# Antibody Fv mutants against an HxlR family regulator

The target is an HxlR family transcriptional regulator from Methanobacteriaceae.

Target sequence: MKKIKDYDDNCPIDDTLKLISKKWVIFIIRDIFLGKKQFSEFLEEKTLSNRVLTDTLKFMEDNDLITKQVFENDIKTEYSLTQKGFNLNKILYNMLEYGINEVNSGNLSEKQKEELLNEYETLFKIND

Starting Fv, with heavy and light chains each numbered sequentially: VH: QVQLQESGPGLVKPSQTLSLTCSFSGFSSFSSFFQDGWIRQPSGKGLEWLAYISYNDYTAYNPSLKSRLTISKDTSKNQVSLKITSVTAADTAVYFCARSLIQYFYYWGQGTLVTVSS VL: DIQMTQSTSSLSASVGDRVTITCRASQRIDIRLAWYQQKPGKAVKLLIYYTKKLHSGVPSRFSGSGSGTDYTLTISSLQQEDFATYFCQQVFSSTRTFGQGTKLEIK

A model of the two together, with the target as the first chain:
């Protein structure tokens, strides 16, 4: 049914989806919580190309999820979360909890689930 | 009960390829956020990380050994394998497999000794 | 590549002693450090992750601390079962390097 032309997309859920539905955004947020800061580190464990990473980081900067700091003495660039980017931590944790409990529920023992979720709580600063 | 079991040849001649397999039990299947790695320990020495393979088939290798290492997995058998080509006496060690739950190796095998000798 | 140095290769102590094992990284690792215990004929065990978080089942006499490049493992009151080799490992980079180990022996 294609006759509805003027869609209303002002829902706050849709606003959030516009940020995190870009494939690598949420995974780069995860990586920064894991301690990664540099361009080359974000390429690790992914099939992400340099061009796609460059575009994704620019998108994240433009949307105030990350900031870039250039260290001229060391000729390096580090990325960190803004407060807006940091505030995705609970969404990221809940996505992981759902994936562990609902999507992969038969693949892990209850002890393994507890260990994994405890490590994610620590890394994503859920209770800080 | 979680168990990791290394399997290897025990003795390998110089210049041959060393093949190791790690079998996992107590995990339903390969899934999710596991990284599976190989670590070795020459007699009287420390631990040397060799490689890991992630759930999405991303691989990382110890840079000093990278050209000789191949890590792979067989999800239908719950196995991870390591090959080391062109072995020398310096490759004699106990070889461990280990599984991490994000970054830290929570689960380790008992190790298997491999000796490289003529 | 990040080098991990445990300057003491062997340490002698008695049951009941307070023992400290040190580990130094060649660059800052942002507290991304683990401690492992190895006994002969036994699987390696994770003791501490994220510098100071005890793994499940690890006795409270074990503690970890540190920041930047300098990290320590402390055993507050050494027990007979604690005689083992202890390794640090950085997990800041994908190359997961270990220290050389510190063997803790009975005096």
């Amino acid at each position: 049914m294609k006759k509805i032309k003027d869609y209303d997309d002002n829902c706050p859920i849709d606003d959030t989806l516009k940020l995190i539905s870009k494939k690598w955004v949420i995974f780069i947020i995860r990586d920064i919580f894991l301690g990664k800061k540099q361009f080359s580190e974000f390429l690790e464990e992914k099939t992400l190309s340099n061009r796609v990473l460059t575009d994704t980081l620019k998108f994240m900067e433009d949307n105030d999820l990350i900031t870039k700091q250039v260290f001229e003495n060391d000729i390096k660039t580090e990325y960190s979360l803004t407060q807006k980017g940091f505030n995705l931590n609970k969404i990221l944790y809940n996505m992981l909890e759902y994936g562990i409990n609902e999507v992969n529920s038969g693949n892990l023992s209850e002890k393994q689930k507890e260990e994994l979720l405890n490590e994610y709580e620590t890394l994503f600063k859920i209770n800080d | 009960q979680v168990q990791l079991q290394e399997s290897g040849p025990g003795l390998v001649k110089p210049s041959q390829t060393l093949s190791l397999t790690c079998s996992f039990s107590g995990f339903s299947s390969f899934s999710s956020f596991f990284q599976d790695g190989w670590i070795r320990q020459p007699s009287g020495k420390g631990l040397e990380w060799l490689a890991y393979i992630s759930y999405n088939d991303y691989t990382a290798y110890n840079p000093s050994l990278k050209s000789r290492l191949t890590i792979s997995k067989d999800t239908s058998k719950n196995q991870v394998s390591l090959k080391i080509t062109s072995v020398t006496a310096a490759d004699t060690a106990v070889y461990f497999c280990a599984r991490s739950l994000i970054q830290y190796f929570y689960y380790w095998g008992q190790g298997t000794l491999v000796t490289v000798s003529s | 590549d990040i080098q991990m140095t445990q300057s003491t290769s062997s340490l002698s102590a008695s049951v009941g002693d307070r023992v400290t094992i040190t580990c130094r990284a060649s660059q800052r690792i942002d507290i991304r450090l683990a401690w492992y215990q190895q006994k002969p004929g036994k699987a390696v065990k994770l003791l501490i992750y994220y510098t100071k978080k005890l793994h499940s089942g690890v006795p409270s006499r074990f503690s970890g601390s540190g920041s930047g490049t300098d990290y320590t493992l402390t055993i507050s009151s050494l027990q007979q079962e604690d005689f083992a080799t202890y390794f640090c490992q950085q997990v800041f980079s994908s190359t997961r390097t270990f220290g050389q180990g510190t063997k803790l022996e009975i005096k």

All structures and binding effects here are computer predictions, not laboratory measurements.

## 1. Light Y50W

What's the binding verdict on light Y50W?

Prediction: Unfavorable, with weaker binding expected. Light Y50 in CDR-L2 rests against the target's helical T122 and L123. The larger tryptophan may not fit there, but the mutant cannot be placed reliably enough to tell. The starting design remains the current lead.

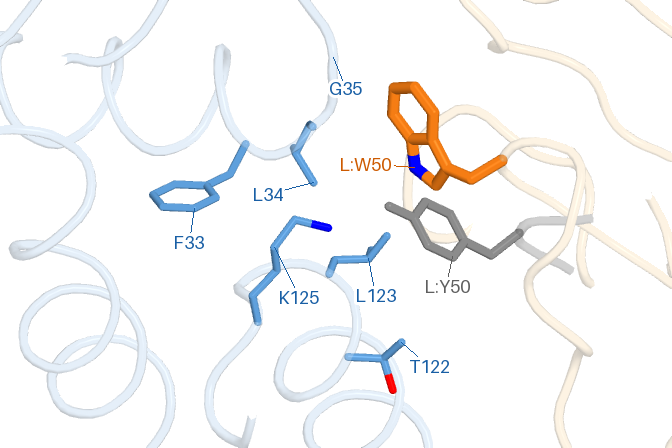
Light Y50W near target L34, T122 and L123, with the old side chain in gray, the new one in orange and target residues in blue. Here and below, any dashes link polar atoms that lie close in one sampled model; the description keeps to bonds found in a majority of the models.

## 2. Heavy Q103L

Is heavy Q103L likely to hurt the interaction with the target?

Prediction: No, it probably stays the same. In CDR-H3, the glutamine touches target L34 and hydrogen-bonds to its backbone. Leucine instead lies against target L123 and bonds to E119 through its own backbone. The exchange seems even, and the replacement is not kept.

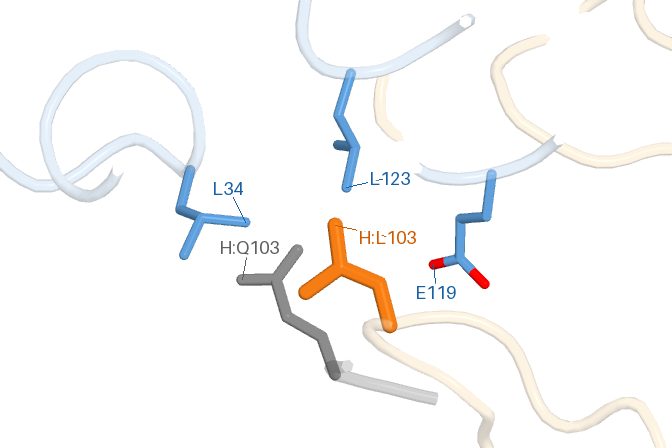
Heavy Q103L with target L34, E119 and L123.

## 3. Heavy F27I+Y107R

What is the binding consequence of heavy F27I+Y107R?

Prediction: Reduced binding is expected, so both replacements are dropped. Heavy F27 in CDR-H1 contacts target Q112, and heavy Y107 in CDR-H3 hydrogen-bonds to target E115. Arginine could in principle pair with that glutamate, but the mutant's placement is uncertain, and neither replacement can be blamed alone.

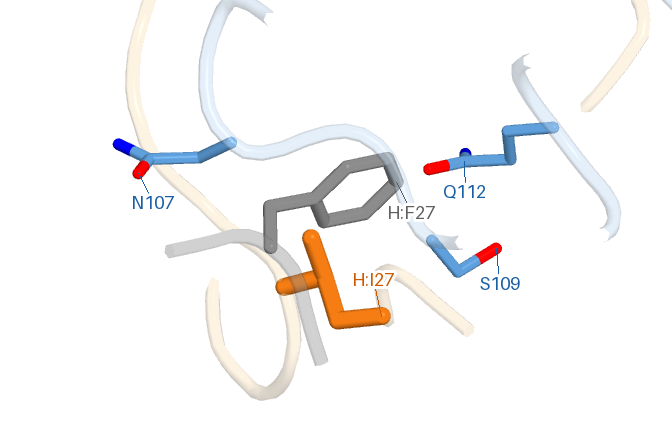
Heavy F27I with target N107, S109 and Q112.

## 4. Heavy Y58F

Is heavy Y58F likely to make the binder stickier?

Prediction: No, binding is likely unchanged. Both rings at this CDR-H2 position lie against target E44 and E45, suggesting that the hydroxyl adds little. Heavy F33 also picks up target N104, but the current lead stands.

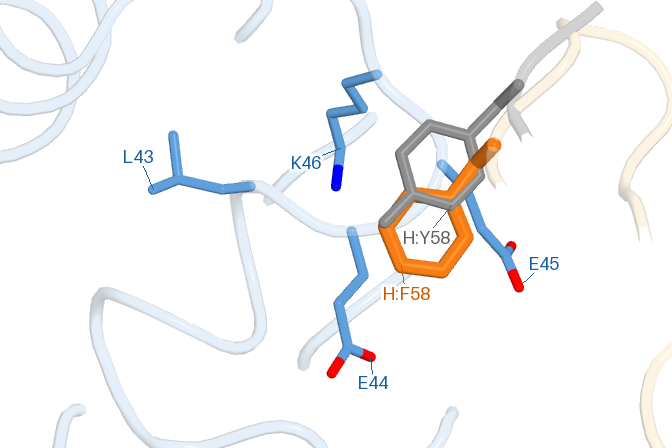
Heavy Y58F with target L43, E44, E45 and K46.

## 5. Heavy L101V

What's the verdict on heavy L101V?

Prediction: Unfavorable, with weaker computed binding. Heavy L101 in CDR-H3 sits against E115 and L116 on a target helix. Valine is shorter and branches closer to the backbone, so it may fail to reach them, though no dependable structure of the mutant confirms this. Leucine stays.

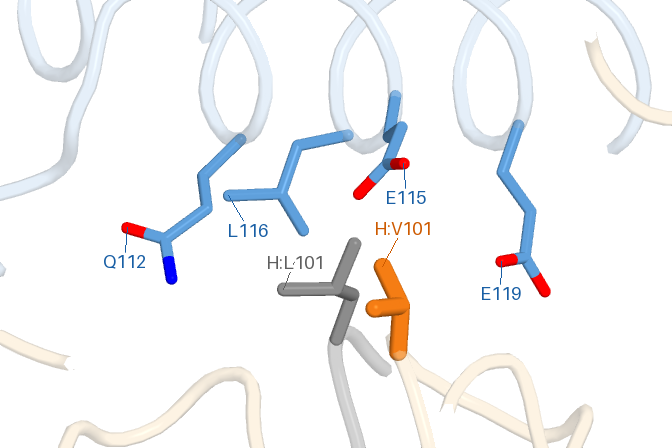
Heavy L101V with target Q112, E115, L116 and E119.

## 6. Heavy A60Y

Would heavy A60Y hurt the interaction?

Prediction: No, it should actually help. Alanine at this CDR-H2 position makes no lasting contact, whereas tyrosine hydrogen-bonds to target E44 and E45 and leans on E44. Its length probably brings a hydrogen-bond donor within reach of this acidic loop. Nearby, heavy S54 gains contact with target E45, while heavy Y52 loses its bond to it. This mutant becomes the current lead.

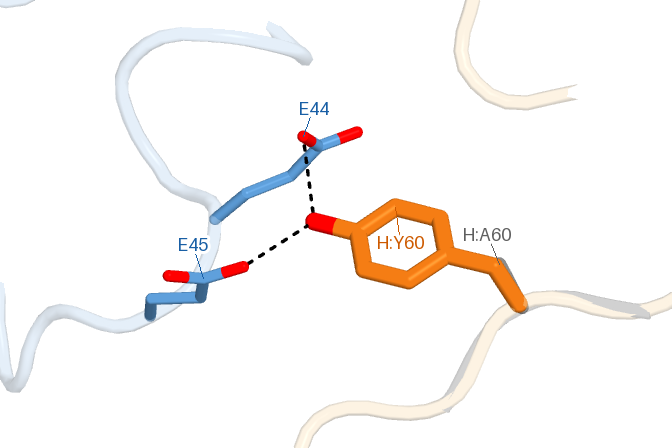
Heavy A60Y with target E44 and E45, the old binder overlaid on the new pose.

## 7. Heavy F33W

What does heavy F33W mean for binding?

Prediction: Essentially unaltered binding in the model. Heavy F33 in CDR-H1 nestles among target I100, L108, L116 and Y120, a hydrophobic patch. Tryptophan gives up target Y120 and adds N104, S105 and G106, while heavy Y60 stops leaning on target E44. The bigger ring seems only to redistribute contact, so phenylalanine stays.

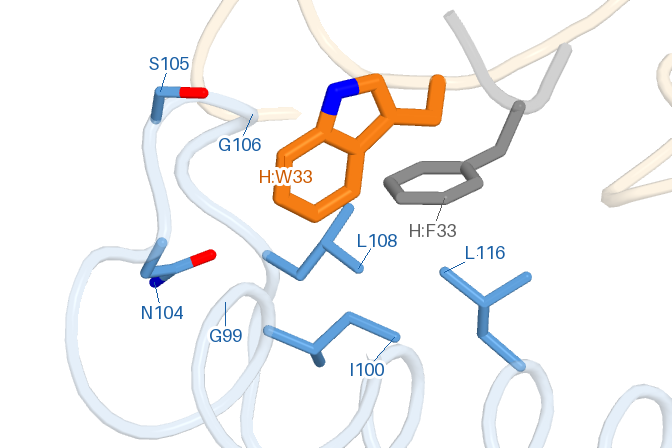
Heavy F33W with target I100, N104, S105, G106, L108 and L116.

## 8. Heavy Y106M

Is heavy Y106M likely to tighten the binder's hold?

Prediction: No, the hold is likely unchanged. The CDR-H3 tyrosine touches target E115 and E119 and hydrogen-bonds to the latter. Methionine merely rests on target E119, which suggests the bond is dispensable. The replacement is not carried forward.

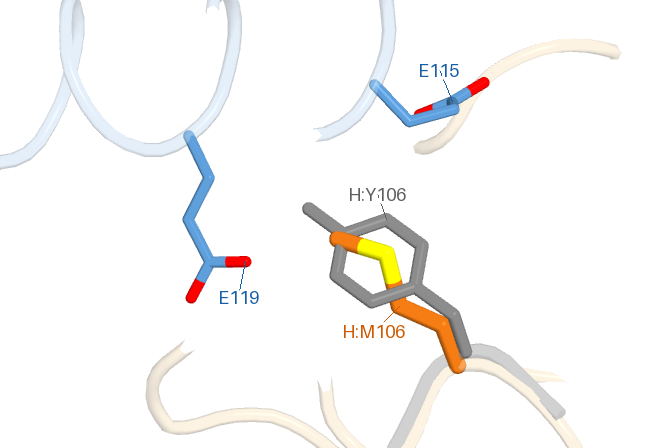
Heavy Y106M with target E115 and E119.

## 9. Light K53Q

What's the binding verdict on light K53Q?

Prediction: Indifferent, with no real change expected. Lysine and glutamine both reach target T122 from CDR-L2, so the positive charge appears unimportant beside this neutral residue. The current lead keeps its lysine.

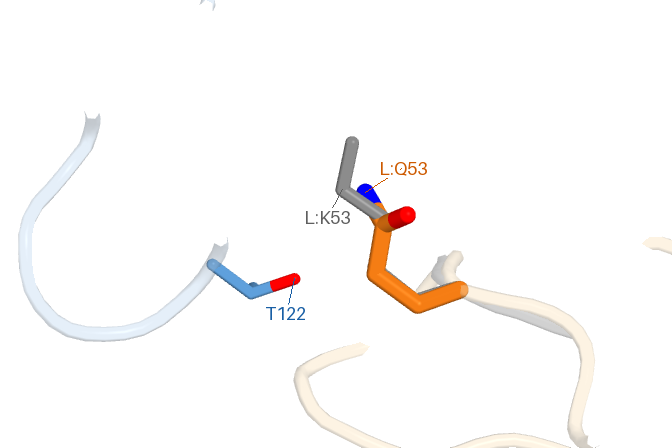
Light K53Q with target T122.

## 10. Heavy I102H

Is heavy I102H likely to harm the interaction?

Prediction: Yes, it likely does. Heavy I102 in CDR-H3 spans target L116, E119 and Y120, but histidine retains only Y120. A polar ring probably suits this largely nonpolar spot poorly.

Elsewhere, heavy S28 and Q103 lose their bonds to the target backbone, and heavy L101 shifts from target E115 to Q112. A new hydrogen bond from heavy Y107 to target Q112 and a salt bridge from light D30 to target K125 apparently do not compensate. Isoleucine stays.

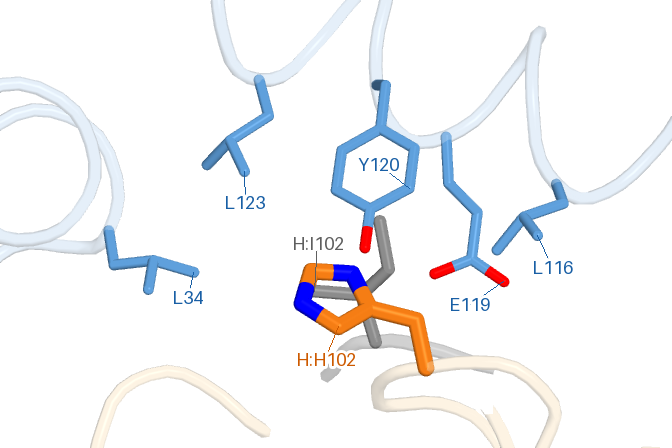
Heavy I102H with target L116, E119 and Y120.

## 11. Heavy I102L + light Y50F

What is the binding consequence of heavy I102L + light Y50F?

Prediction: Modelled binding is about the same. Leucine holds target E119 and Y120 but misses L116, while the light-chain phenylalanine adds target E119 and L123 to T122. Heavy Q103 trades its bond to target L34 for one to E119, and both it and light R32 meet target L123. Staying nonpolar may explain why leucine is tolerated where histidine is not, though it is not tested alone. Neither replacement is kept.

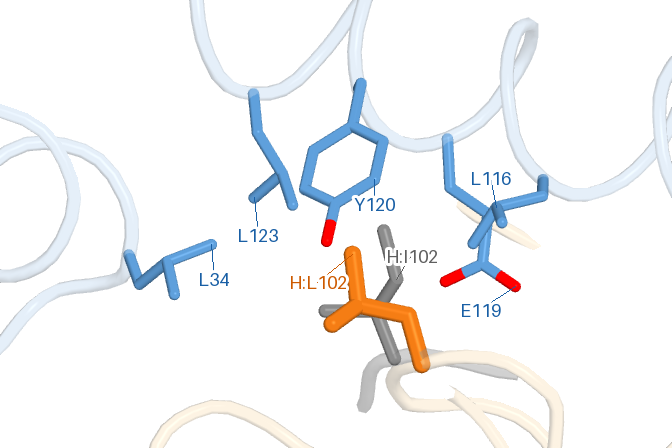
Heavy I102L with target L116, E119, Y120 and L123.

## 12. Light Y50F

Does light Y50F alone make the binder stickier?

Prediction: No, binding is likely unchanged. Phenylalanine keeps target T122 and adds L123. Meanwhile, target L34 loses its bond from heavy Q103 and its packing with light R32, and light Y49 leaves target E119. Given the tryptophan result, ring size seems to matter more than the hydroxyl. The current lead stands.

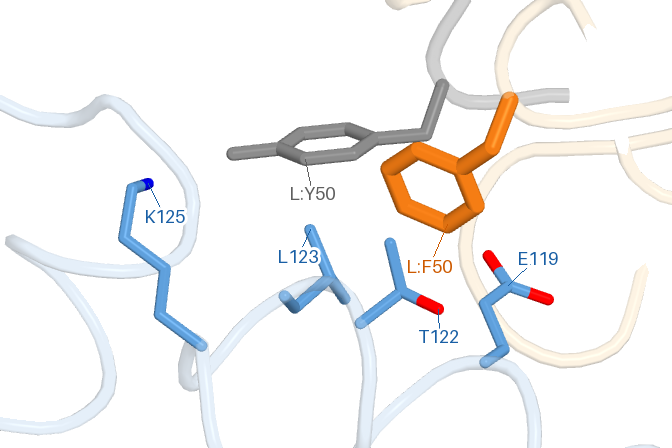
Light Y50F with target E119, T122 and L123.

## 13. Heavy N56K

What's the verdict on heavy N56K?

Prediction: Indifferent, with little computed change. The CDR-H2 asparagine hydrogen-bonds to the backbone of target E45, which lysine only grazes. Heavy S54 switches from touching that glutamate to hydrogen-bonding with it, and heavy Y60 no longer rests on target E44. A positive charge merely near the acidic loop seems insufficient, and asparagine stays.

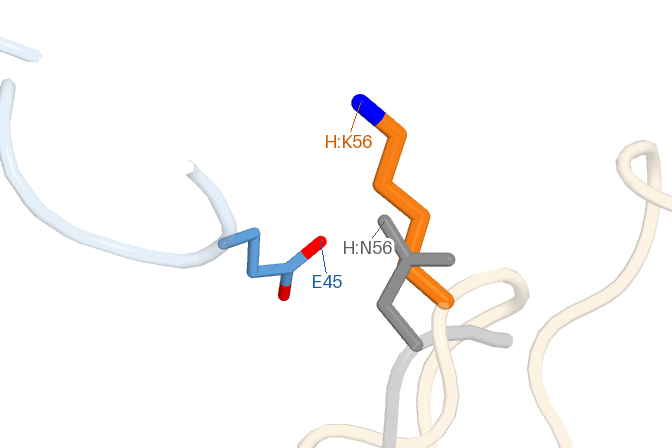
Heavy N56K with target E45.

## 14. Heavy Q35R

Could heavy Q35R hurt the interaction?

Prediction: No, it is expected to help. In the current lead, this CDR-H1 glutamine hardly reaches target E45. The longer, positively charged arginine lies against it and forms a salt bridge, the probable source of the gain. Heavy I102 also picks up target L34. This mutant becomes the current lead, retaining heavy A60Y.

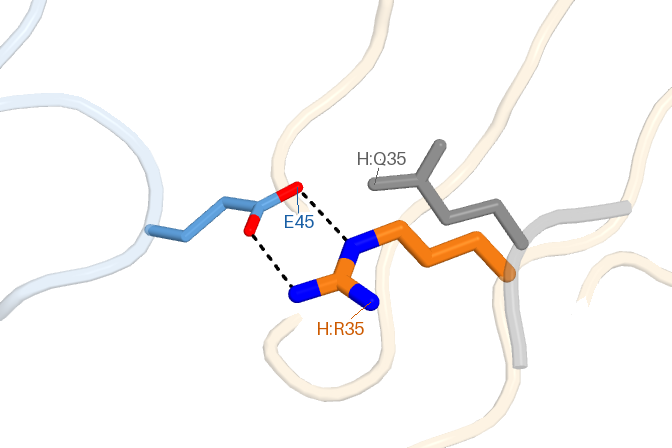
Heavy Q35R with target E45.

## 15. Light R32Y+F92Y

What does light R32Y+F92Y mean for binding?

Prediction: Enhanced binding in the model. In CDR-L1, tyrosine covers target L34 and G35 as arginine does, but bonds to the backbone of target F33 and G35 instead of F33 and L34. In CDR-L3, light Y92 meets target K37, where phenylalanine has no stable partner.

Heavy Q103 gains packing with target L34, and light Y50 with target E119. Heavy N56 loses packing with target E45, and heavy I102 with target L34 and L123. The tyrosines may suit this loop edge by combining flat surfaces with polar tips, but their contributions cannot be separated. Both join the current lead.

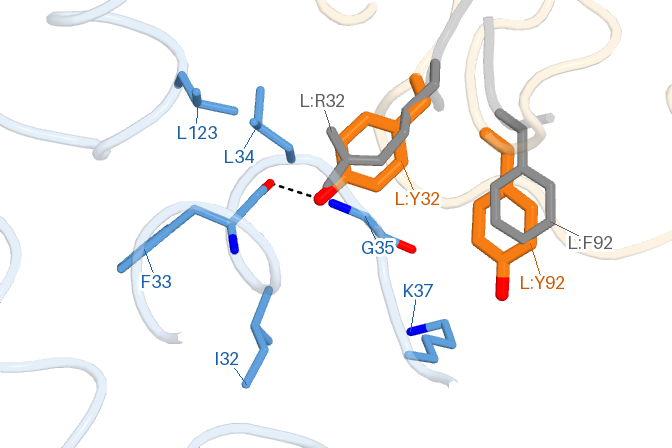
Light R32Y+F92Y with target F33, L34, G35 and K37.

## 16. Heavy F34Y+Q103N

Is heavy F34Y+Q103N likely to make the binder stickier?

Prediction: No, it is likely far less sticky. In CDR-H1, heavy F34 rests on target L108, whereas tyrosine hydrogen-bonds to target Q112 instead. Heavy Q103 bonds with target L34 and E119, but the shorter asparagine only brushes E119 and L123. Heavy I102 regains target L123, and light H55 bonds to target E115. Lost nonpolar contact, lost reach or both could explain the large drop. Neither replacement is kept.

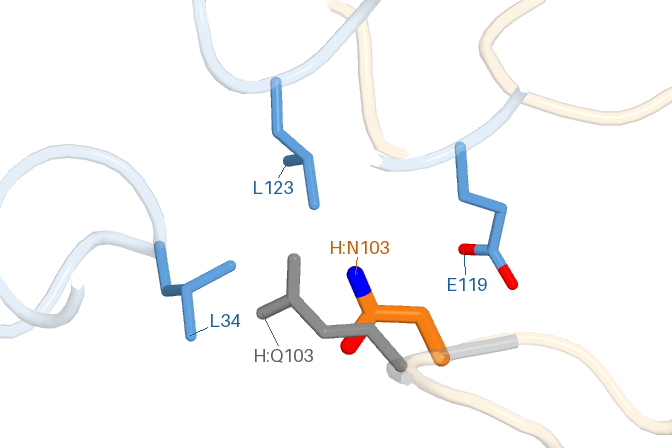
Heavy Q103N with target L34, E119 and L123.

## 17. Heavy Y107F

What's the binding verdict on heavy Y107F?

Prediction: Unfavorable, with weaker binding expected. Tyrosine hydrogen-bonds to target E115, while phenylalanine only skims Q112 and E115. Since the side chains differ by just the hydroxyl, that bond probably matters. Tyrosine stays.

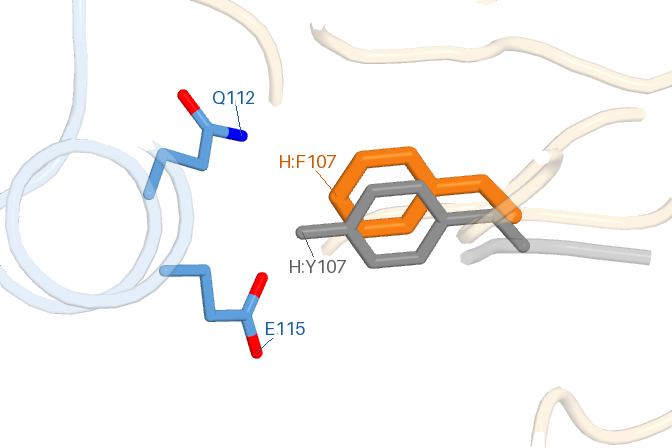
Heavy Y107F with target Q112 and E115.

## Which design ranks highest?

The best design carries heavy Q35R+A60Y and light R32Y+F92Y. It is predicted to bind far better than the start, with moderate confidence in the modelled interface.

Final sequence: VH: QVQLQESGPGLVKPSQTLSLTCSFSGFSSFSSFFRDGWIRQPSGKGLEWLAYISYNDYTYYNPSLKSRLTISKDTSKNQVSLKITSVTAADTAVYFCARSLIQYFYYWGQGTLVTVSS VL: DIQMTQSTSSLSASVGDRVTITCRASQRIDIYLAWYQQKPGKAVKLLIYYTKKLHSGVPSRFSGSGSGTDYTLTISSLQQEDFATYFCQQVYSSTRTFGQGTKLEIK

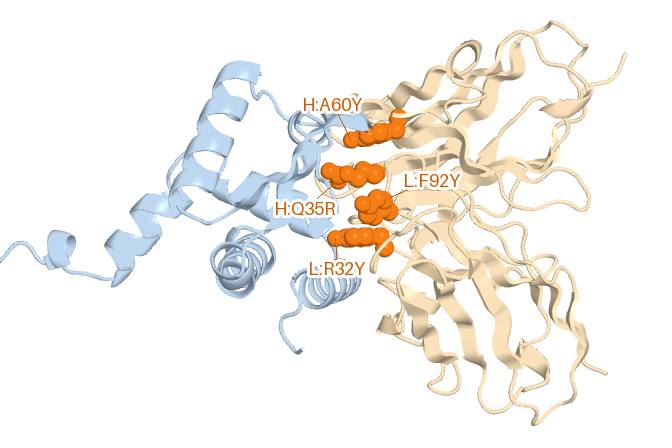
The whole final complex, with the target in pale blue, the binder in pale orange and side chains that differ from the start as orange spheres.

## What does this target want from a binder?

At the target's acidic E44 and E45 loop, the predictions favor long side chains that bond directly: arginine at heavy 35 and tyrosine at heavy 60, beside an aromatic ring at heavy 58. Around target F33 to K37, they favor tyrosines at light 32 and 92, taken as a pair.

Along the target's helical face from Q112 to L123 and the adjoining patch at I100 and L108, they favor nonpolar contact from heavy F33, F34, L101 and I102, plus the heavy Y107 hydroxyl for target E115. Light 50 accepts tyrosine or phenylalanine, and heavy 103 glutamine or leucine. Heavy 56, heavy 106 and light 53 also show some latitude.

The predictions argue against tryptophan at light 50, valine at heavy 101, histidine at heavy 102 and phenylalanine at heavy 107. They also disfavor heavy F27I+Y107R and, most strongly, heavy F34Y+Q103N.